Student: The target is the archaeal ParE toxin of the parDE type II toxin-antitoxin system: MSYALIFDQKALKFLESLPKELRERILEKAAAAKHNPIHFFERLEKRSDYKLRVGDYRVIADINHALKRIEVTLIDHRKKVYKKLPKEK

The starting antibody Fv, numbered sequentially along each chain, is: VH: EVQLVESGGGLVKPGGSLRLSCAASGFSFNVYAMHWVRQAPGKGLEWVSSINDEGDSTYYADSVKGRFTISRDNSGNSLFLQMNSLRVEDTAVYYCARENLIPYTGGSYYFLDNWGQGTLVTVSS VL: QSVLTQTPSASGTPGQRVTISCSGSRSNIGSQPAYWFQQFPGAAPQLLIYRNNKRNSGVPARFSGSKSDTSASLAISGLRSEDEAHYYCAAYDDSLNGSVFGGGTKVTVL

Backbone model:
Amino acid sequence: MSYALIFDQKALKFLESLPKELRERILEKAAAAKHNPIHFFERLEKRSDYKLRVGDYRVIADINHALKRIEVTLIDHRKKVYKKLPKEK
Amino acid sequence: EVQLVESGGGLVKPGGSLRLSCAASGFSFNVYAMHWVRQAPGKGLEWVSSINDEGDSTYYADSVKGRFTISRDNSGNSLFLQMNSLRVEDTAVYYCARENLIPYTGGSYYFLDNWGQGTLVTVSS
Amino acid sequence: QSVLTQTPSASGTPGQRVTISCSGSRSNIGSQPAYWFQQFPGAAPQLLIYRNNKRNSGVPARFSGSKSDTSASLAISGLRSEDEAHYYCAAYDDSLNGSVFGGGTKVTVL
């Protein structure tokens, strides 16, 4: 059972700023994760959202298992991404 | 490098059947929706059919509904089109095409970003 | 039998600007982004423009796209002999759950 994969506008803008090869690598791994999100996504410490690792990049998502939805809220380099997380999640 | 290679075209009489194949390489085939698009000789492009990445949602142009069946084998990186009850107007070059992975913002964005070379199907008495 | 309407031909001399129009409806171009293909004789179509006005990788800046209401437009500025090809517009159509195409415009370089 595949999850719906949705990107918010902030994540899409970041993807569009990347070289095509890197963008496709991130997108392909995120798309693969929708078939088995428990295998690919790790829960963030002290938070309710999740991360997916793609090389030096991190894909941050809200996952609703009951609705079978993955909502990507942020994508950035591993050195930057955690500073950009909202405090409340 | 993304490659899509169609095969299985040929000459067939009206009412006959053919099965087209498309071999994919250079990308993660199992995460892309895939399409068949055809082009009659000297004519424009006509969308034929699509299938989602898992193969559990399929769509067809009205002109082929009930006669054509799209399918895929993700472990074999292959897309298929089973064509039954062929008609002269089905004569065309058939292309397989890859749908992009860029999701939409507030709406649906889609386009076919890579195409194969095509395979010719001729339906003639 | 194309769902989107294009003029069948357009021409210009080298250096001129050529504009190709594509007319659709609310179920396609009116609600969905347009995209464009270039097709040389004997070859497969190649993506040229997506999301109305974004050039695919490697496409020269002299190609530009736009959309207004239910119509899309492709412009080629600084026309070159290698631009002689067929050009197709396309969009997703909500009512058909699939892609629809224009009939194509043959661009001739004089």

Tutor: Every structure here, and every gain, loss or tie, is a computational estimate rather than a measurement.

Student: Is the mutant with heavy F27I and light R51Y predicted to improve on the starting design?

Tutor: No, it is a large step backward, and the start remains our baseline. There, light R51 in CDR-L2 forms a salt bridge with target E16, while heavy F27 only grazes target E28. The mutant cannot be placed reliably on the target. Losing the positive charge is a plausible cause, but either mutation could be responsible.

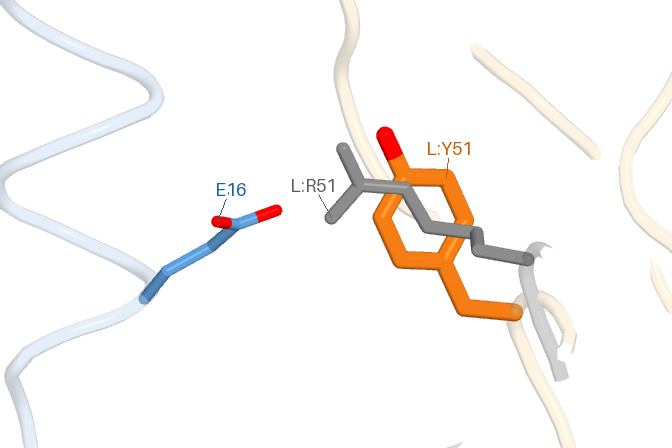
Light R51Y beside target E16, with the old side chain gray, the new one orange and the target blue. The close-ups each come from a single predicted structure, whose polar contacts are dashed; some don't hold up in repeat predictions, and the text doesn't count them.

Student: If we swap in heavy R98G and light S57T, does the binder hold on any differently?

Tutor: Yes, it is predicted to lose much of its hold, and no dependable binding pose emerges. Heavy R98, at the base of CDR-H3, pairs with target E24, which glycine cannot do. Light S57 merely brushes target K20, so the missing arginine is the likelier problem.

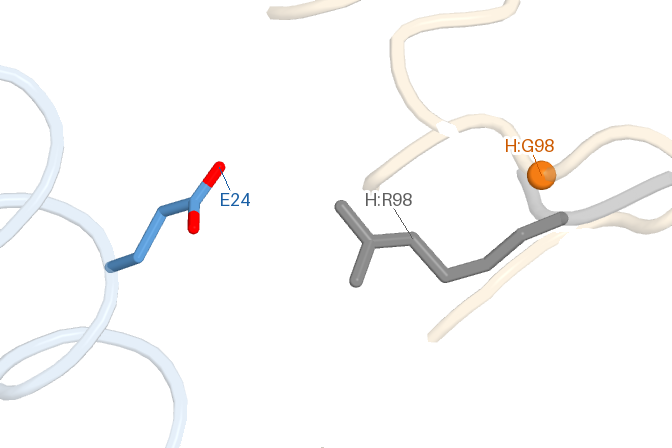
Heavy R98G beside target E24.

Student: After heavy N30Q and heavy L101A, does it bind more or less avidly?

Tutor: Much less avidly, the prediction suggests, and its placement becomes uncertain. Heavy N30 has no steady contact, but heavy L101 rests against target L27 and E28. Alanine may be too short to supply packing that this baseline relies on.

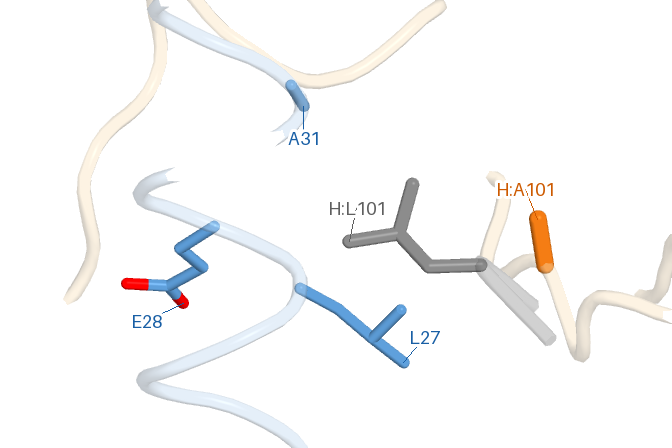
Heavy L101A with target L27, E28 and A31.

Student: What is the net effect of heavy N100Q with light N56D?

Tutor: A net gain in predicted binding, so this becomes the baseline. Light N56 only skims target K20, whereas the similarly sized but negative aspartate forms a salt bridge with it. Neighbouring light S57 now packs against that lysine too. Heavy position 100 goes from no steady contact to grazing target R23. The new charge pair probably matters most, though the mutations come together.

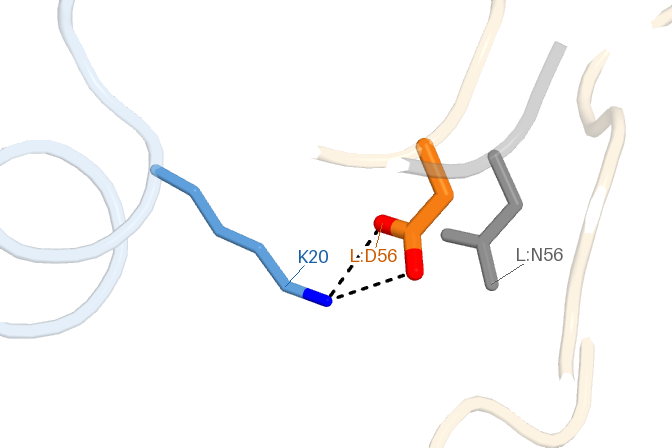
Light N56D beside target K20.

Student: Is heavy P103N with heavy D113Y expected to beat that baseline?

Tutor: No, it falls far behind, with no trustworthy pose. Heavy P103 in CDR-H3 lies against a hydrophobic patch of target F7, L12 and L27, which asparagine may suit poorly. Heavy D113 sits near the like-charged target E24, so replacing it could ease repulsion, but a bulky tyrosine might disturb the base of the loop. We cannot separate these effects.

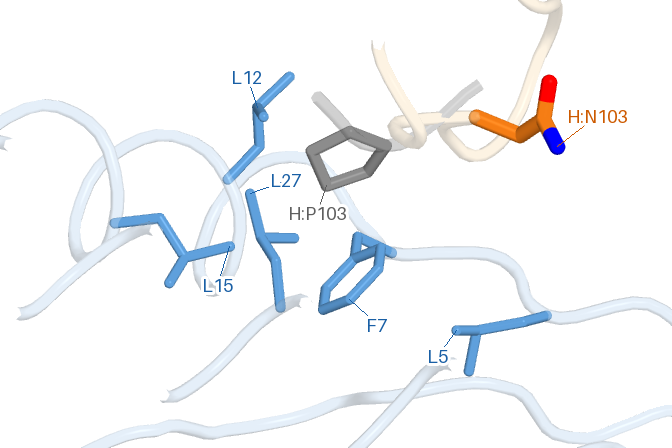
Heavy P103N with target L5, F7, L12, L15 and L27.

Student: Do light P33A and light Y92R change the binder's hold?

Tutor: Yes, it holds on better in the prediction, and both are carried forward. Neither position, in CDR-L1 and CDR-L3 respectively, touches the target steadily before or after, so the contacts do not explain the gain.

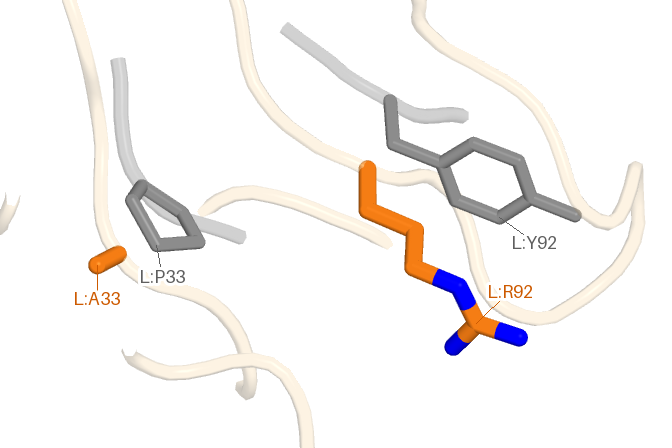
Light P33A and Y92R, with no target residue close enough to draw.

Student: With heavy Y32R and T105M, plus light Y50L and S57W, is binding more or less avid?

Tutor: Less avid, as modelled, so we keep the baseline. Heavy Y32 hydrogen bonds to and packs against target E28; arginine instead bridges to target E24. Heavy M105 turns faint contacts into packing on target I6 and a backbone hydrogen bond with target F7. Light L50 settles against target E16, which the tyrosine only grazes, and light W57 leaves target K20 for L18 and P19.

Other contacts appear too, but heavy V31 loses its packing on target A32, heavy D53 its bridge to target K34, and heavy E54 its hydrogen bond to target H35. The losses seem to outweigh the additions.

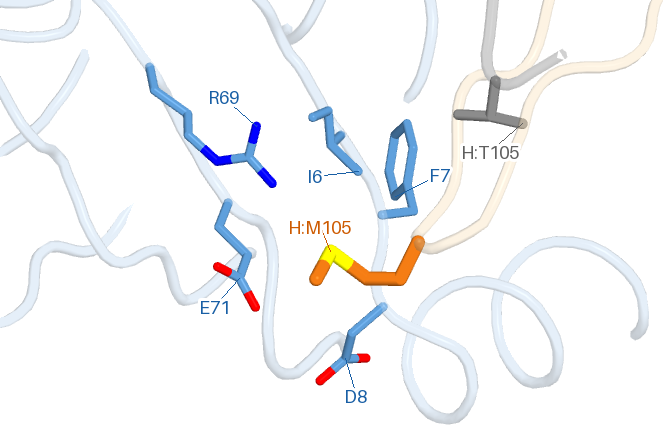
Heavy T105M with target I6, F7, D8, R69 and E71, the old binder laid onto the new pose.

Student: What is the net result of heavy F27K and light D56S?

Tutor: A large net loss in computed binding, and the complex is no longer modelled with confidence. Serine lacks the charge that pairs light D56 with target K20. Heavy F27 hardly touches target E28, but exchanging its aromatic ring for lysine could also unsettle CDR-H1.

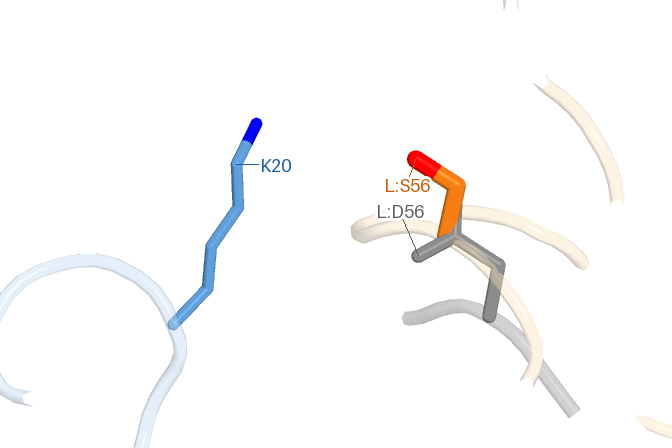
Light D56S beside target K20.

Student: Would heavy P103Q with heavy S108T be an improvement?

Tutor: Yes, a large predicted improvement, and our new baseline. Where proline packs on target F7, heavy Q103 packs on target I6 and makes a backbone-to-backbone hydrogen bond with F7. Heavy Y104 gains packing on target F7 and Q9, and heavy S28 adds a backbone hydrogen bond to target E28. Heavy position 108 has no steady contact either way.

Proline lacks a backbone NH and restricts loop shape, so replacing it may help CDR-H3 lie along the target's strand. That alone may not suffice, given the earlier mutant containing asparagine there. The gain comes even though heavy D53 loses its bridge to target K34 and heavy L101 leaves target L27 and E28.

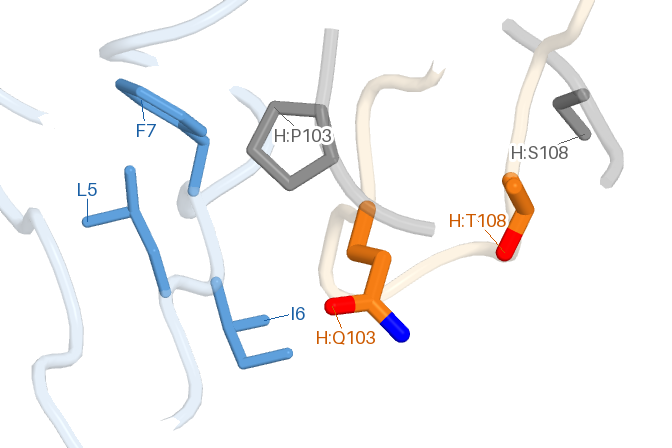
Heavy P103Q and S108T with target L5, I6 and F7.

Student: If we put in heavy F111Y and light L96I, is the hold any different?

Tutor: Not really; it is predicted to be about the same, and neither is kept. Both are conservative changes, in CDR-H3 and CDR-L3, with no lasting target contact before or after.

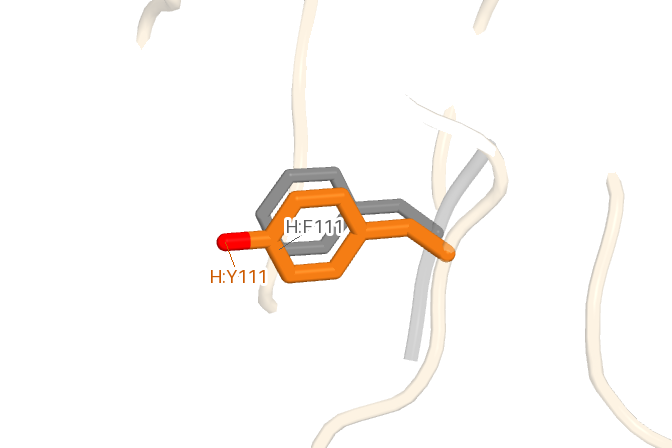
Heavy F111Y, with no target residue near enough to show.

Student: Does heavy R98S with heavy T105F bind more or less avidly?

Tutor: Far less avidly, by the prediction. Serine gives up the heavy R98 salt bridge to target E24. Heavy F105 packs on target I6, D8 and E71 but lacks the threonine's backbone hydrogen bond with target F7, and heavy Y104 slips off target F7 and Q9. Extra bulk apparently cannot make up for these losses.

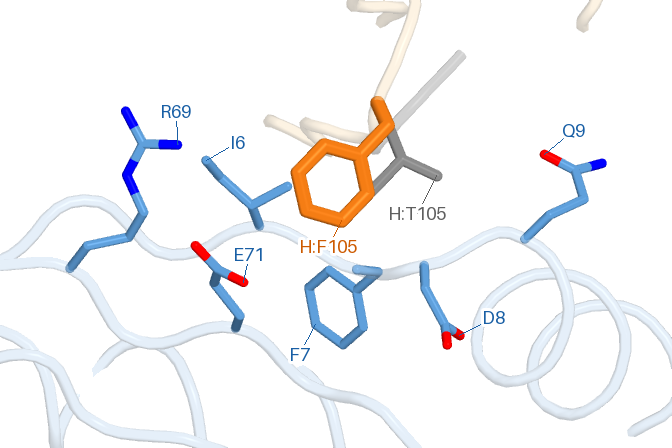
Heavy T105F with target I6, F7, D8, Q9, R69 and E71.

Student: What do heavy Q103E and light A33P do on balance?

Tutor: They have essentially no net effect on predicted binding, so the baseline stands. Glutamate keeps the glutamine's packing on target I6 and its backbone bond with target F7, suggesting that shape matters more than charge here. Heavy T105 adds a hydrogen bond to the backbone of target Q9, and light position 33 still makes no steady contact.

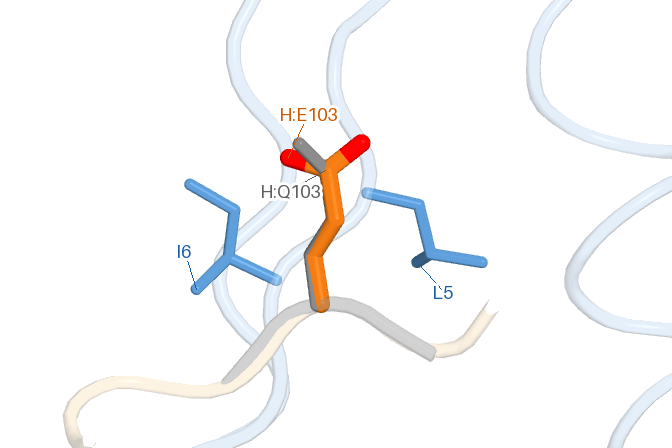
Heavy Q103E with target L5 and I6.

Student: Is the mutant with heavy F27M, Y32N and I102T, plus light D56K, predicted to be better?

Tutor: No, it is a long step backward, without a reliable pose. The heavy mutations remove the tyrosine that bonds to target E28, the phenylalanine that grazes it, and the isoleucine that rests on target F7. Light D56K replaces the partner of target K20 with a like charge. Any of these could contribute.

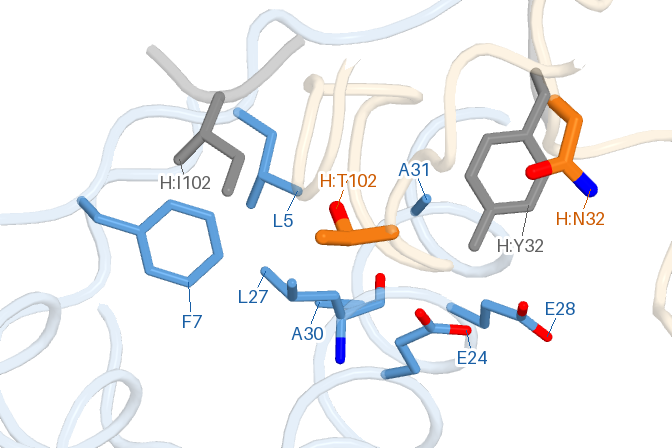
Heavy I102T and Y32N near target F7, E24, L27 and E28, the mutant laid onto the earlier design's pose.

Student: Does swapping in heavy F27W and heavy Y104K alter the grip?

Tutor: Yes, the modelled grip weakens sharply. Tryptophan grazes target E28 just as phenylalanine does. Heavy Y104, however, spreads across target F7, Q9 and L12, while lysine keeps only L12, and heavy T105 loses its packing on target D8. This surface seems to prefer a broad ring to a flexible, charged chain.

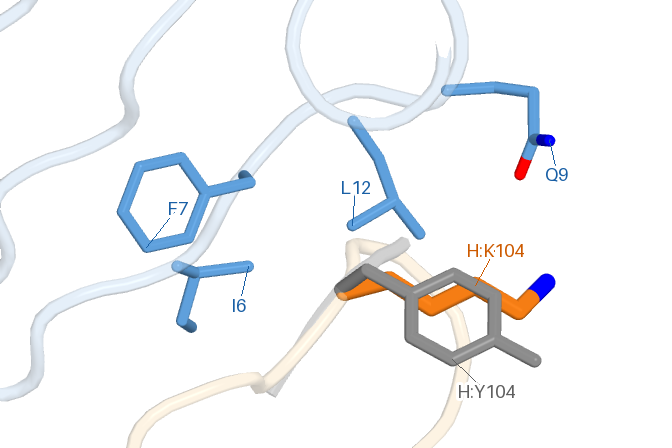
Heavy Y104K with target I6, F7, Q9 and L12.

Student: After heavy D56S and T105S, with light A33P and R92Y, is binding more or less avid?

Tutor: Less avid, according to the prediction. Heavy S105 keeps the backbone bond with target F7 and adds a hydrogen bond to the backbone of target Q9, but loses the threonine's packing on target D8. Heavy I102 gains contact with target L27. The other mutated positions, including heavy 56 in CDR-H2, have no steady contact in either form. The light mutations undo an earlier gain, which may matter, but the contacts leave the cause open.

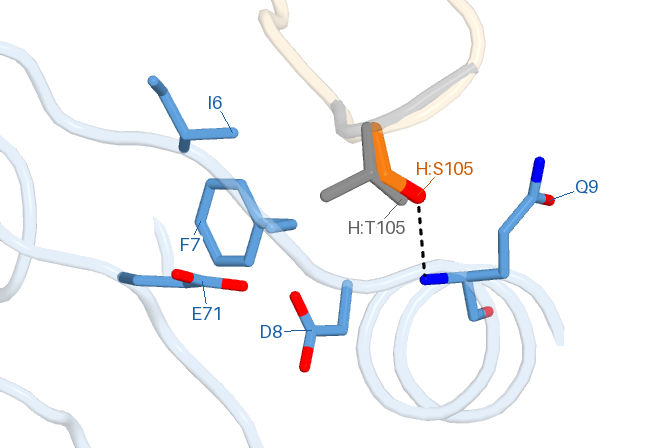
Heavy T105S with target I6, F7, D8, Q9 and E71.

Student: What is the net effect of heavy I102L and light D56L?

Tutor: A large predicted loss. Heavy L102 keeps the packing on target F7 and also reaches target L27, but light L56 loses the salt bridge to target K20 and finds no substitute. That points to the aspartate, although it is never changed alone.

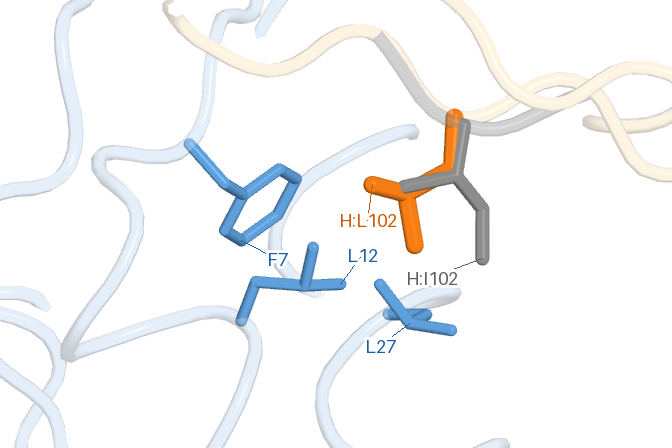
Heavy I102L with target F7, L12 and L27.

Student: Should we expect heavy A33S with light D94S to improve on the baseline?

Tutor: No, the predictions are roughly equal, and the baseline stays. These CDR-H1 and CDR-L3 positions do not engage the target steadily in either design, which may be why adding a hydroxyl and removing a charge do so little.

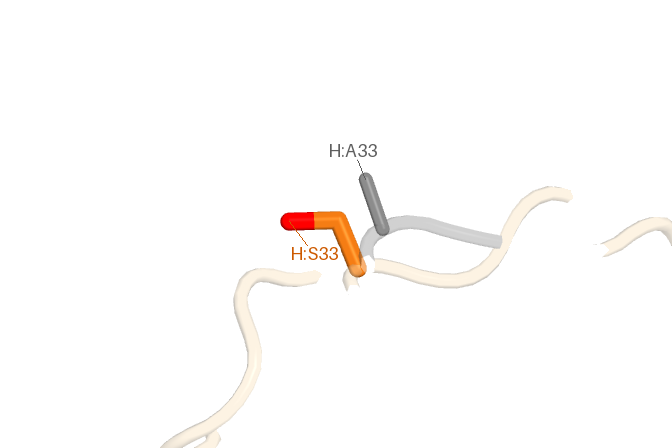
Heavy A33S, with no target residue within drawing range.

Student: With heavy S28R and L101K, plus light L96I and S99V, does the binder hold on differently?

Tutor: Yes, it is predicted to hold on better, and it becomes the baseline. Heavy R28 keeps the backbone hydrogen bond and packing with target E28 but loses the serine's other hydrogen bond. The remaining mutated positions have no steady contact before or after, heavy L101 having already left the target. Heavy I102 gains packing on target L27, while heavy Y109 loses it on target L12. Added positive charge may suit the acidic helix bearing target E24 and E28, but no new salt bridge appears, and no single mutation can take the credit.

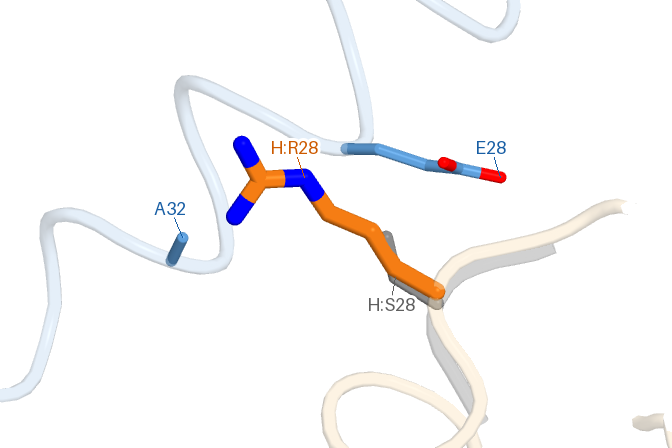
Heavy S28R with target E28 and A32.

Student: Which design is best overall?

Tutor: That last mutant, which is predicted to bind far better than the start. It carries heavy S28R, N100Q, L101K, P103Q and S108T, with light P33A, N56D, Y92R, L96I and S99V, and its interface is modelled with confidence.

Its sequence is: VH: EVQLVESGGGLVKPGGSLRLSCAASGFRFNVYAMHWVRQAPGKGLEWVSSINDEGDSTYYADSVKGRFTISRDNSGNSLFLQMNSLRVEDTAVYYCAREQKIQYTGGTYYFLDNWGQGTLVTVSS VL: QSVLTQTPSASGTPGQRVTISCSGSRSNIGSQAAYWFQQFPGAAPQLLIYRNNKRDSGVPARFSGSKSDTSASLAISGLRSEDEAHYYCAARDDSINGVVFGGGTKVTVL

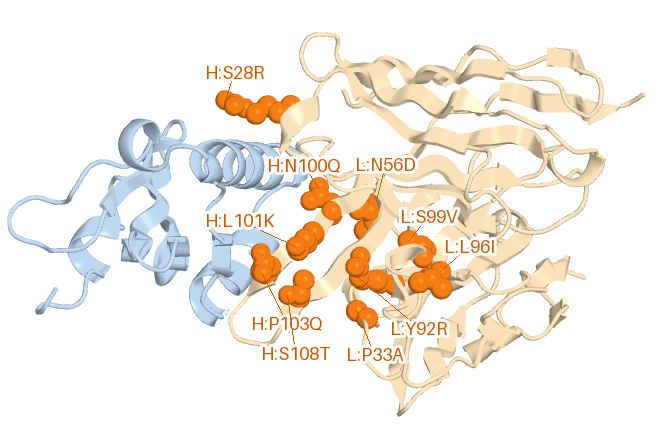
The whole final complex, with the target pale blue, the binder pale orange and side chains that differ from the start as orange spheres.

Student: So what does this target want from a binder?

Tutor: The predictions favor opposite charges facing its helices: arginine at light 51 for target E16, aspartate at light 56 for target K20, and arginine at heavy 98 for target E24. Heavy R28, V31 and Y32 gather around target E28, with the tyrosine supplying both packing and a hydrogen bond, and heavy E54 bonds to target H35.

They also favor a CDR-H3 that pairs backbone to backbone with target F7. That goes with glutamine or glutamate at heavy 103, an aromatic tyrosine at 104 and a compact threonine at 105, while a hydrophobic residue at heavy 102 covers target L27.

The predictions argue against neutralizing or reversing those salt bridges and against replacing either tyrosine. Mutants that enlarge heavy 105 or replace heavy F27 also fare poorly. Since every mutant combines mutations, each of these preferences remains an inference.